# Designing a nanobody against an MmpS family protein

A tryptophan, the largest of the side chains, sits on a strand near the end of the target, an MmpS family transport accessory protein from Micromonospora (possibly a single domain of it). Every structure and outcome described here comes from computation, and none from experiment.

Target sequence: MTVVYEVTGSGEADIAYFDAESDLIHVDSAKLPWRTTIRTNGASRVRLEADWVDMEYDGLLECTVTISGTGTPVVLKERSYGSIWCAPE

Starting nanobody: QVQLQESGGGLVQPGGSLRLSCAASGSIFGIFRMGWYRQTPGNQRELVATINFNGRTAYADSLKGRFTISRENAENTVYLQMNSLKPEDTAIYYCKYKVKTWSGIIPDYWGQGTQVTVSS

Structure prediction before any mutation:
Amino acid sequence: MTVVYEVTGSGEADIAYFDAESDLIHVDSAKLPWRTTIRTNGASRVRLEADWVDMEYDGLLECTVTISGTGTPVVLKERSYGSIWCAPE
Amino acid sequence: QVQLQESGGGLVQPGGSLRLSCAASGSIFGIFRMGWYRQTPGNQRELVATINFNGRTAYADSLKGRFTISRENAENTVYLQMNSLKPEDTAIYYCKYKVKTWSGIIPDYWGQGTQVTVSS
């Protein structure tokens, strides 16, 4: 099973996501657009979070989580200002 | 549901200090970003301070050095320490934040406000 985590926007964001072992991984001040791919046996948690680094305004963020390899791919997509979160359920 | 509880306001003399608290409760498991705003009659709410989940902060320029924002993630609570208070700091102080819920990102929440009055 493959999980693709993506965050887009015009700046930098602090990002958190679950890796293949369900450990919460932090990426500080990631340049956007940002992307990583996780290969898992299907038991790992799936969650993507992002928060703008620039604290003086709330930029528009978009997150996308694409889950594939067990039939029809599932795509989760959200758009929000300042902070954003994508997870199944 | 998510509920906000502001506290810590009151009457204080010039030069005094207050610590405001904003606690979130309900169906949440985290706070992305939190901010303190203040409002005087006839004016728009103005930013005082913000903090994100990593502890990054920003302040209104005129308040830098007198006010400190901090957070306790285990209790979903943000604090505003206000020192060297002046009469012009008299206002209703509101917290605003965006929370994580089981079902995703939900809109910004505003507290009910807490009155801070600085007078001799």
């Amino acid at each position: 099973m493959t999980v693709v985590y993506e965050v887009t926007g015009s700046g930098e964001a602090d990002i958190a996501y679950f890796d293949a072992e369900s450990d919460l991984i932090h990426v500080d001040s990631a340049k956007l657009p940002w992307r990583t791919t996780i290969r898992t046996n299907g038991a790992s948690r799936v969650r993507l979070e992002a928060d703008w680094v620039d604290m003086e305004y709330d930029g528009l963020l978009e997150c996308t989580v694409t889950i594939s390899g067990t039939g029809t791919p599932v795509v989760l997509k959200e758009r929000s200002y300042g902070s954003i979160w994508c997870a199944p359920e | 549901q998510v509920q906000l509880q502001e506290s810590g306001g009151g009457l204080v003399q010039p030069g005094g200090s207050l610590r405001l608290s904003c606690a979130a409760s309900g169906s949440i498991f985290g706070i992305f970003r939190m901010g303190w705003y203040r409002q005087t009659p006839g004016n728009q709410r103005e930013l005082v301070a913000t903090i994100n989940f990593n502890g990054r902060t920003a302040y209104a320029d005129s308040l830098k050095g007198r006010f400190t924002i901090s957070r306790e993630n285990a209790e979903n609570t943000v604090y505003l320490q206000m020192n060297s208070l002046k009469p012009e700091d008299t206002a209703i102080y509101y917290c605003k934040y965006k929370v994580k819920t089981w079902s995703g990102i939900i809109p910004d929440y505003w507290g009910q406000g807490t009155q801070v009055t600085v007078s001799s």

Residues are numbered sequentially along each chain, with no antibody scheme. Each mutant is made from the working design, the best nanobody so far, and compared with it. CDR1, CDR2 and CDR3 are the nanobody's binding loops.

## Across the binding loops

The starting nanobody has no reliable pose on the target, so its CDR3 residue Gly104 has no known partner. How does Gly104Tyr stack up on predicted binding? It falls behind. The pose stays uncertain, so contacts cannot explain why.

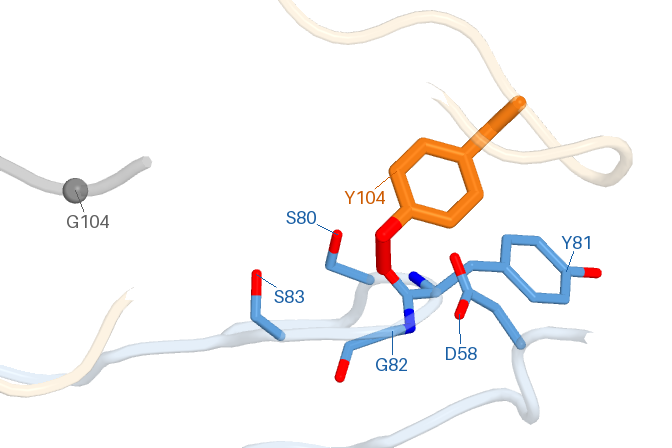
Gly104Tyr near target Asp58, Tyr81 and Ser83, with the old residue in gray, the new one in orange and the target's residues in blue. Only one of the repeated predictions is pictured each time, with dashes for its possible hydrogen bonds; a bond that most other predictions lack is treated as absent in the text.

Arg56, in CDR2, likewise has no assignable contacts. Is Arg56Leu tolerated without loss of predicted affinity? No, affinity drops. A positive charge may be useful against this acidic target, but no dependable pose supports that inference here.

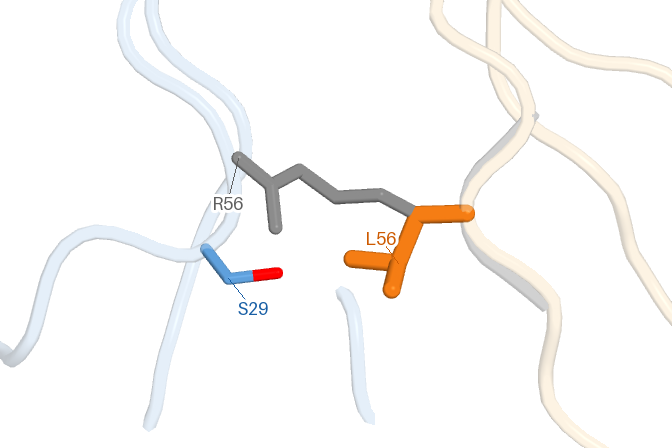
Arg56Leu near target Ser29.

What Lys100 in CDR3 touches is also unknown. Is Lys100Tyr expected to strengthen, weaken or preserve binding? It weakens it, by this estimate. An aromatic ring replaces a flexible, charged chain, and the placement remains unresolved.

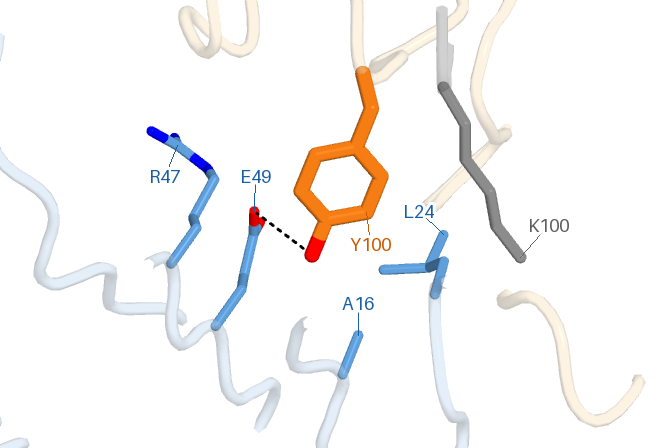
Lys100Tyr near target Ala16, Leu24, Arg47 and Glu49.

Ser103Thr adds a methyl group at another CDR3 position with no established partner. How does it compare on modelled binding? It trails the working design, with no trustworthy pose to suggest a cause.

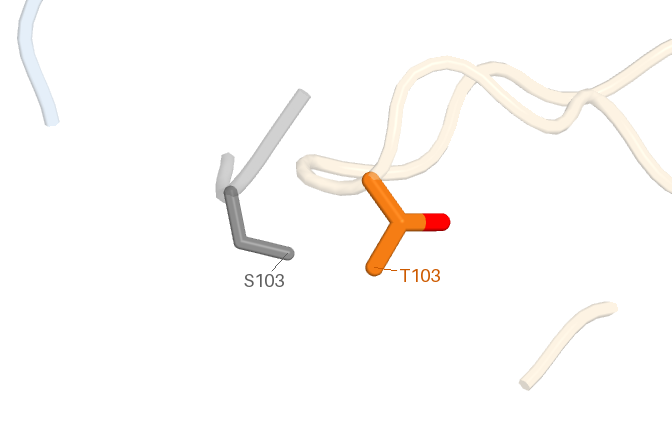
Ser103Thr, with no target residue close enough to be drawn.

Phe29, in CDR1, has no defined contacts either. Does predicted affinity survive Phe29Ile? Yes, and it improves greatly. A credible pose appears, with Ile29 resting against target Trp85. The compact, branched side chain may fit beside that broad ring better than phenylalanine does. This mutant becomes the working design.

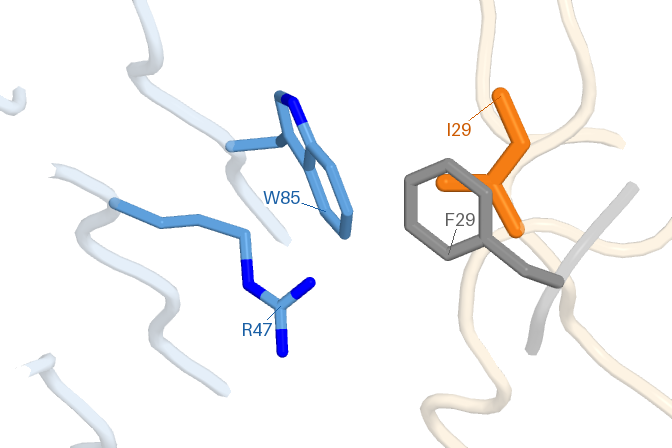
Phe29Ile with target Arg47 and Trp85.

## The methionine loop and nearby aspartates

Thr50, in CDR2, only grazes target Met55. Is Thr50Val likely to strengthen, weaken or preserve binding? The prediction is weaker binding. Val50 and the binder's Arg56 now pack against Met55, and its Arg33 hydrogen-bonds to that residue's backbone. However, binder Ala58 leaves Met55 and binder Ile106 leaves target Ile84. A closer local contact seems to come at a cost elsewhere.

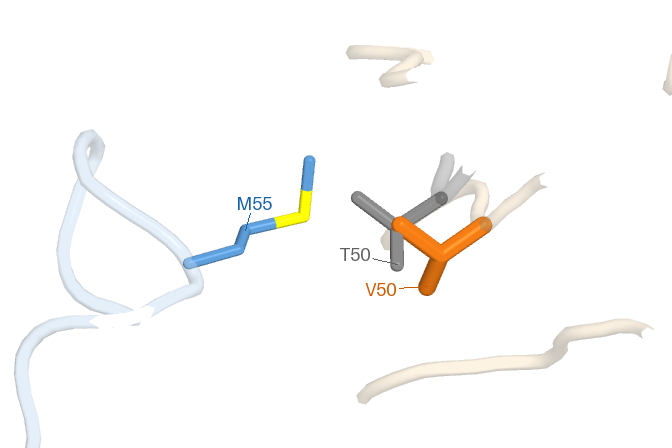
Thr50Val beside target Met55.

The binder's Arg56 lies against target Asp14 and Val53, forming a salt bridge with the aspartate. Where does Arg56Asn stand on predicted binding? Far behind, and the pose becomes unreliable. Asparagine is shorter and neutral, so it cannot replace that charge pairing.

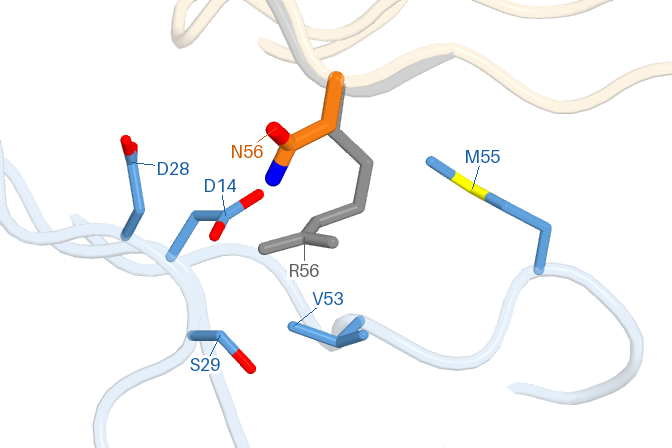
Arg56Asn overlaid on the earlier pose, with target Asp14, Asp28, Val53 and Met55.

Arg56Ser puts a small hydroxyl side chain in place of the same arginine. Is it tolerated in the model? No, predicted affinity falls sharply and no clear pose remains. Leucine, asparagine and serine all fare worse here, which suggests that reach and positive charge both matter.

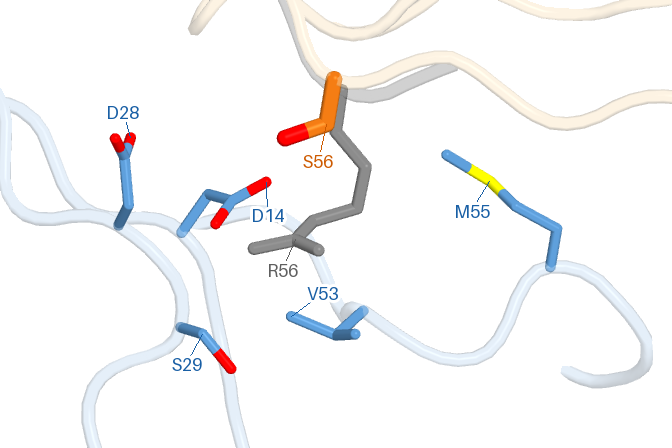
Arg56Ser overlaid on the earlier pose, with target Asp14, Asp28, Val53 and Met55.

Arg33, in CDR1, packs against target Asp51 and Met55, forms salt bridges with Asp51 and Asp58, and hydrogen-bonds to the Gly82 backbone. What is Arg33His expected to do to binding? It weakens it greatly, leaving the pose uncertain. Histidine, shorter and mostly uncharged, probably cannot span these partners as arginine does.

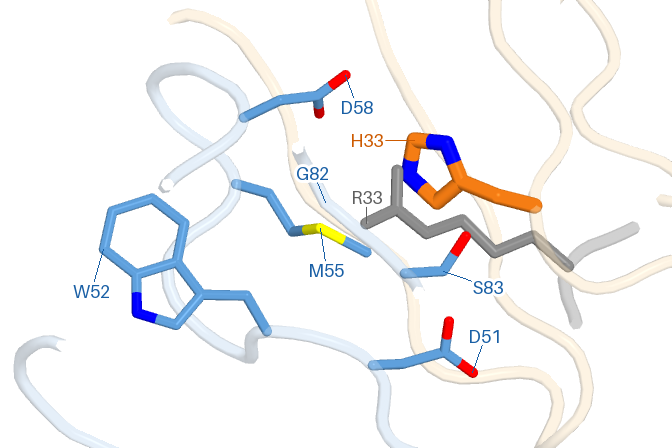
Arg33His with target Asp51, Met55, Asp58 and Gly82.

Thr50Ile places a larger hydrophobic group where threonine brushes target Met55. How does it rank on computed binding? Behind the working design. Ile50 still makes only glancing contact. As with valine, binder Arg33 and Arg56 gain contacts with Met55 while Ala58 loses its own. Arg33 also loses its salt bridge to target Asp58, and binder Lys98 leaves target Ser83. Both replacements remove threonine's hydroxyl, which may help position the neighboring residues.

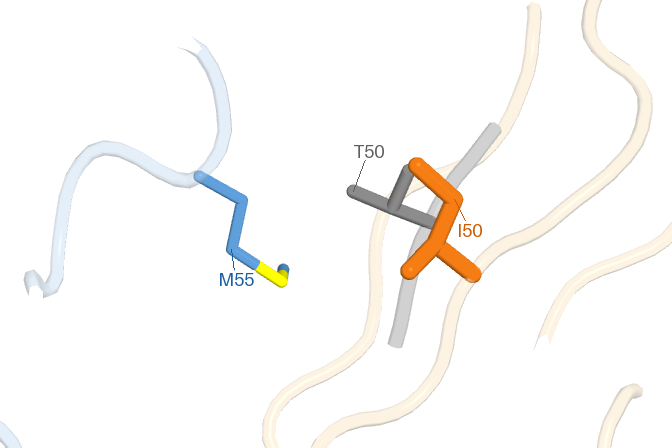
Thr50Ile beside target Met55.

## The strands and their bordering loops

Lys98, in CDR3, rests on target Ser83. Can the binder take Lys98Ser without losing predicted affinity? No, the loss is large and the pose is no longer dependable. The modest original contact hardly explains this, though lysine's length or its charge near an acidic surface may contribute.

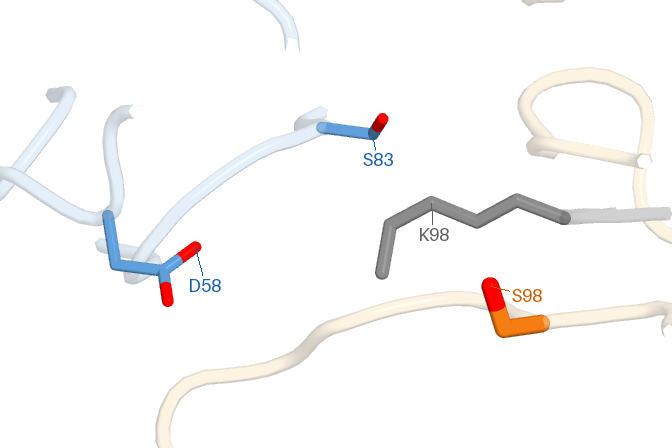
Lys98Ser with target Asp58 and Ser83.

Phe53, in CDR2, lies across the target strands carrying Asp14, Ile15 and Ala16, and Glu49, Ala50 and Asp51. Should Phe53Gln strengthen, weaken or preserve binding? It weakens it severely, by this estimate, and no convincing pose survives. A flexible, polar amide is probably a poor substitute for a flat hydrophobic ring on this surface.

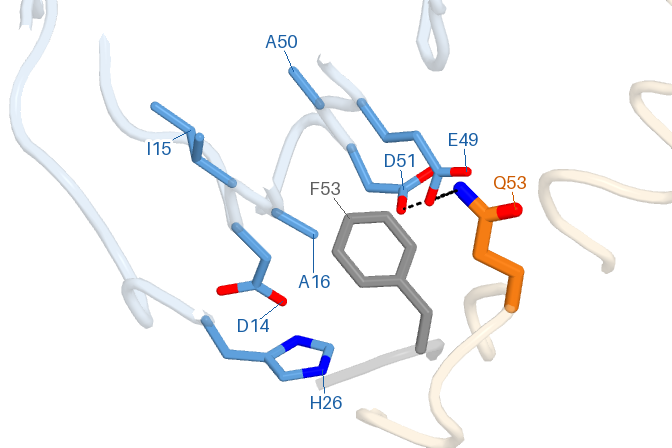
Phe53Gln with target Asp14, Ile15, Ala16, Glu49, Ala50 and Asp51.

The binder's Ala58, in CDR2, packs against target Met55. How does Ala58Val measure up on predicted binding? It lands far behind, without a reliable pose. Valine's extra branches may crowd a spot that has room only for alanine.

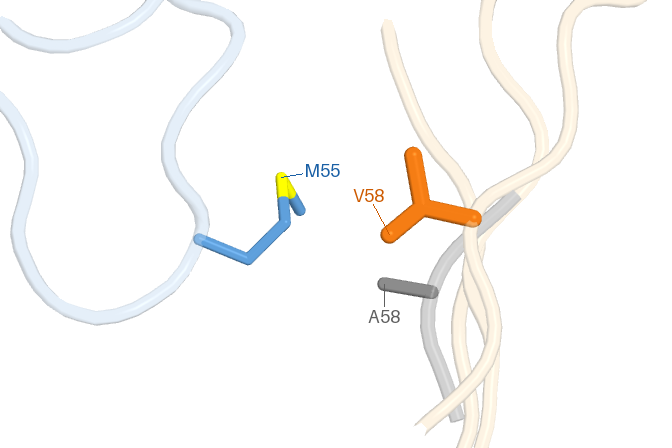
Ala58Val beside target Met55.

Asn54, in CDR2, touches target Asp14 and His26 and hydrogen-bonds to His26, Asp28 and the Val27 backbone. Is Asn54Ile tolerated without loss of modelled affinity? Yes, and affinity rises substantially. Ile54 gives up the hydrogen bonds and packs against Asp14, His26 and Asp28. Binder Arg33 gains hydrogen bonds to the backbones of target Met55 and Tyr57, and Thr50 settles onto Met55 as Ala58 leaves it.

Exposed hydrogen bonds compete with water, so the old ones may have been worth less than the new packing and the accompanying shift. The working design now carries Phe29Ile+Asn54Ile.

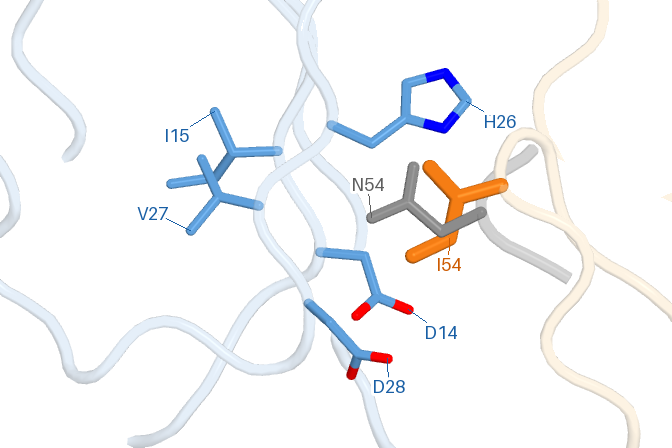
Asn54Ile with target Asp14, His26, Val27 and Asp28.

Phe53 still covers the target's Asp14 to Ala16 and Glu49 to Asp51 stretches. What is the forecast for binding with Phe53Leu? It weakens. Leu53 keeps part of the patch and gains a backbone hydrogen bond to Asp51, but loses Ile15 and Ala16. Binder Phe32 and Asn52 move against Asp51, while Arg33 stops packing on it. Taken with the glutamine result, this suggests that hydrophobicity helps and that the full breadth of the ring helps more.

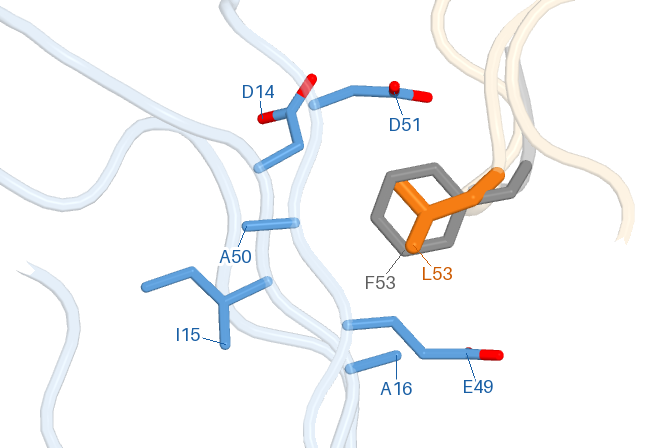
Phe53Leu with target Asp14, Ile15, Ala16, Glu49, Ala50 and Asp51.

The binder's Lys100 lies along target Trp85. Where does Lys100Ile place on predicted binding? Far behind the working design. Ile100 still touches Trp85, and binder Arg56 gains packing on target Asp14. But Arg33 loses its hydrogen bond to the target's Tyr57 backbone, and Lys98 pulls away from target Gly82 and Ser83. Since tyrosine also fared worse in the starting nanobody, lysine's flexibility or its charge, here close to target Glu49, may matter.

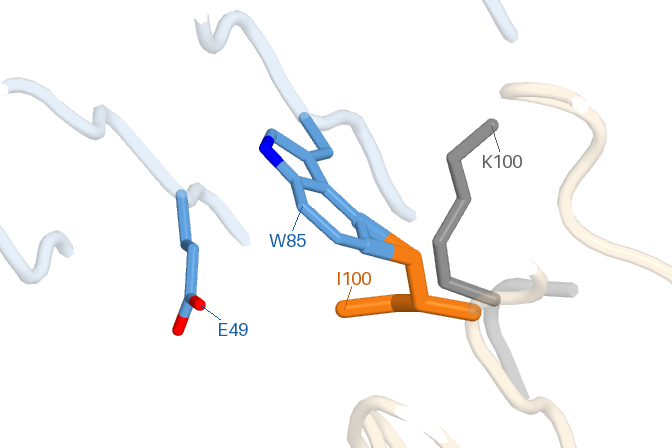
Lys100Ile with target Glu49 and Trp85.

## What this target wants from a binder

The best design overall is Phe29Ile+Asn54Ile. It is predicted to bind far better than the start, with moderate confidence in its modelled interface.

Final nanobody: QVQLQESGGGLVQPGGSLRLSCAASGSIIGIFRMGWYRQTPGNQRELVATINFIGRTAYADSLKGRFTISRENAENTVYLQMNSLKPEDTAIYYCKYKVKTWSGIIPDYWGQGTQVTVSS

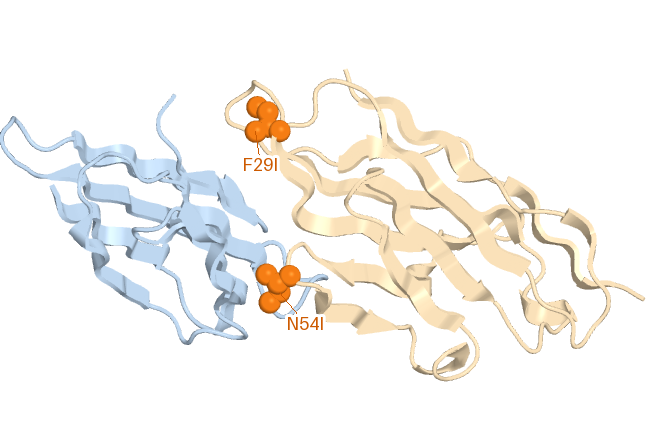
The whole final complex, with the target in pale blue, the binder in pale orange and the mutated side chains as orange spheres.

The predictions favor hydrophobic packing supported by long, positive side chains. Isoleucine suits binder position 29, against target Trp85, and position 54, against target Asp14, His26 and Asp28. Position 53 does best with a broad aromatic ring across the strands.

Among the charged residues, binder Arg33 pairs with target Asp51 and Asp58, and binder Arg56 with target Asp14 and Asp28. Lysine is preferred at position 98, by target Gly82 and Ser83, and at position 100, by Trp85. Binder Phe32, Leu47, Asn52 and Ile106 also make contact, but their alternatives are untested.

The predictions argue against removing those positive charges, shrinking Phe53, or replacing Thr50 and Ala58 with more hydrophobic, branched residues near target Met55. They also caution against judging a mutation by its own contacts alone, since a side chain can keep or improve its packing while the interface around it loosens.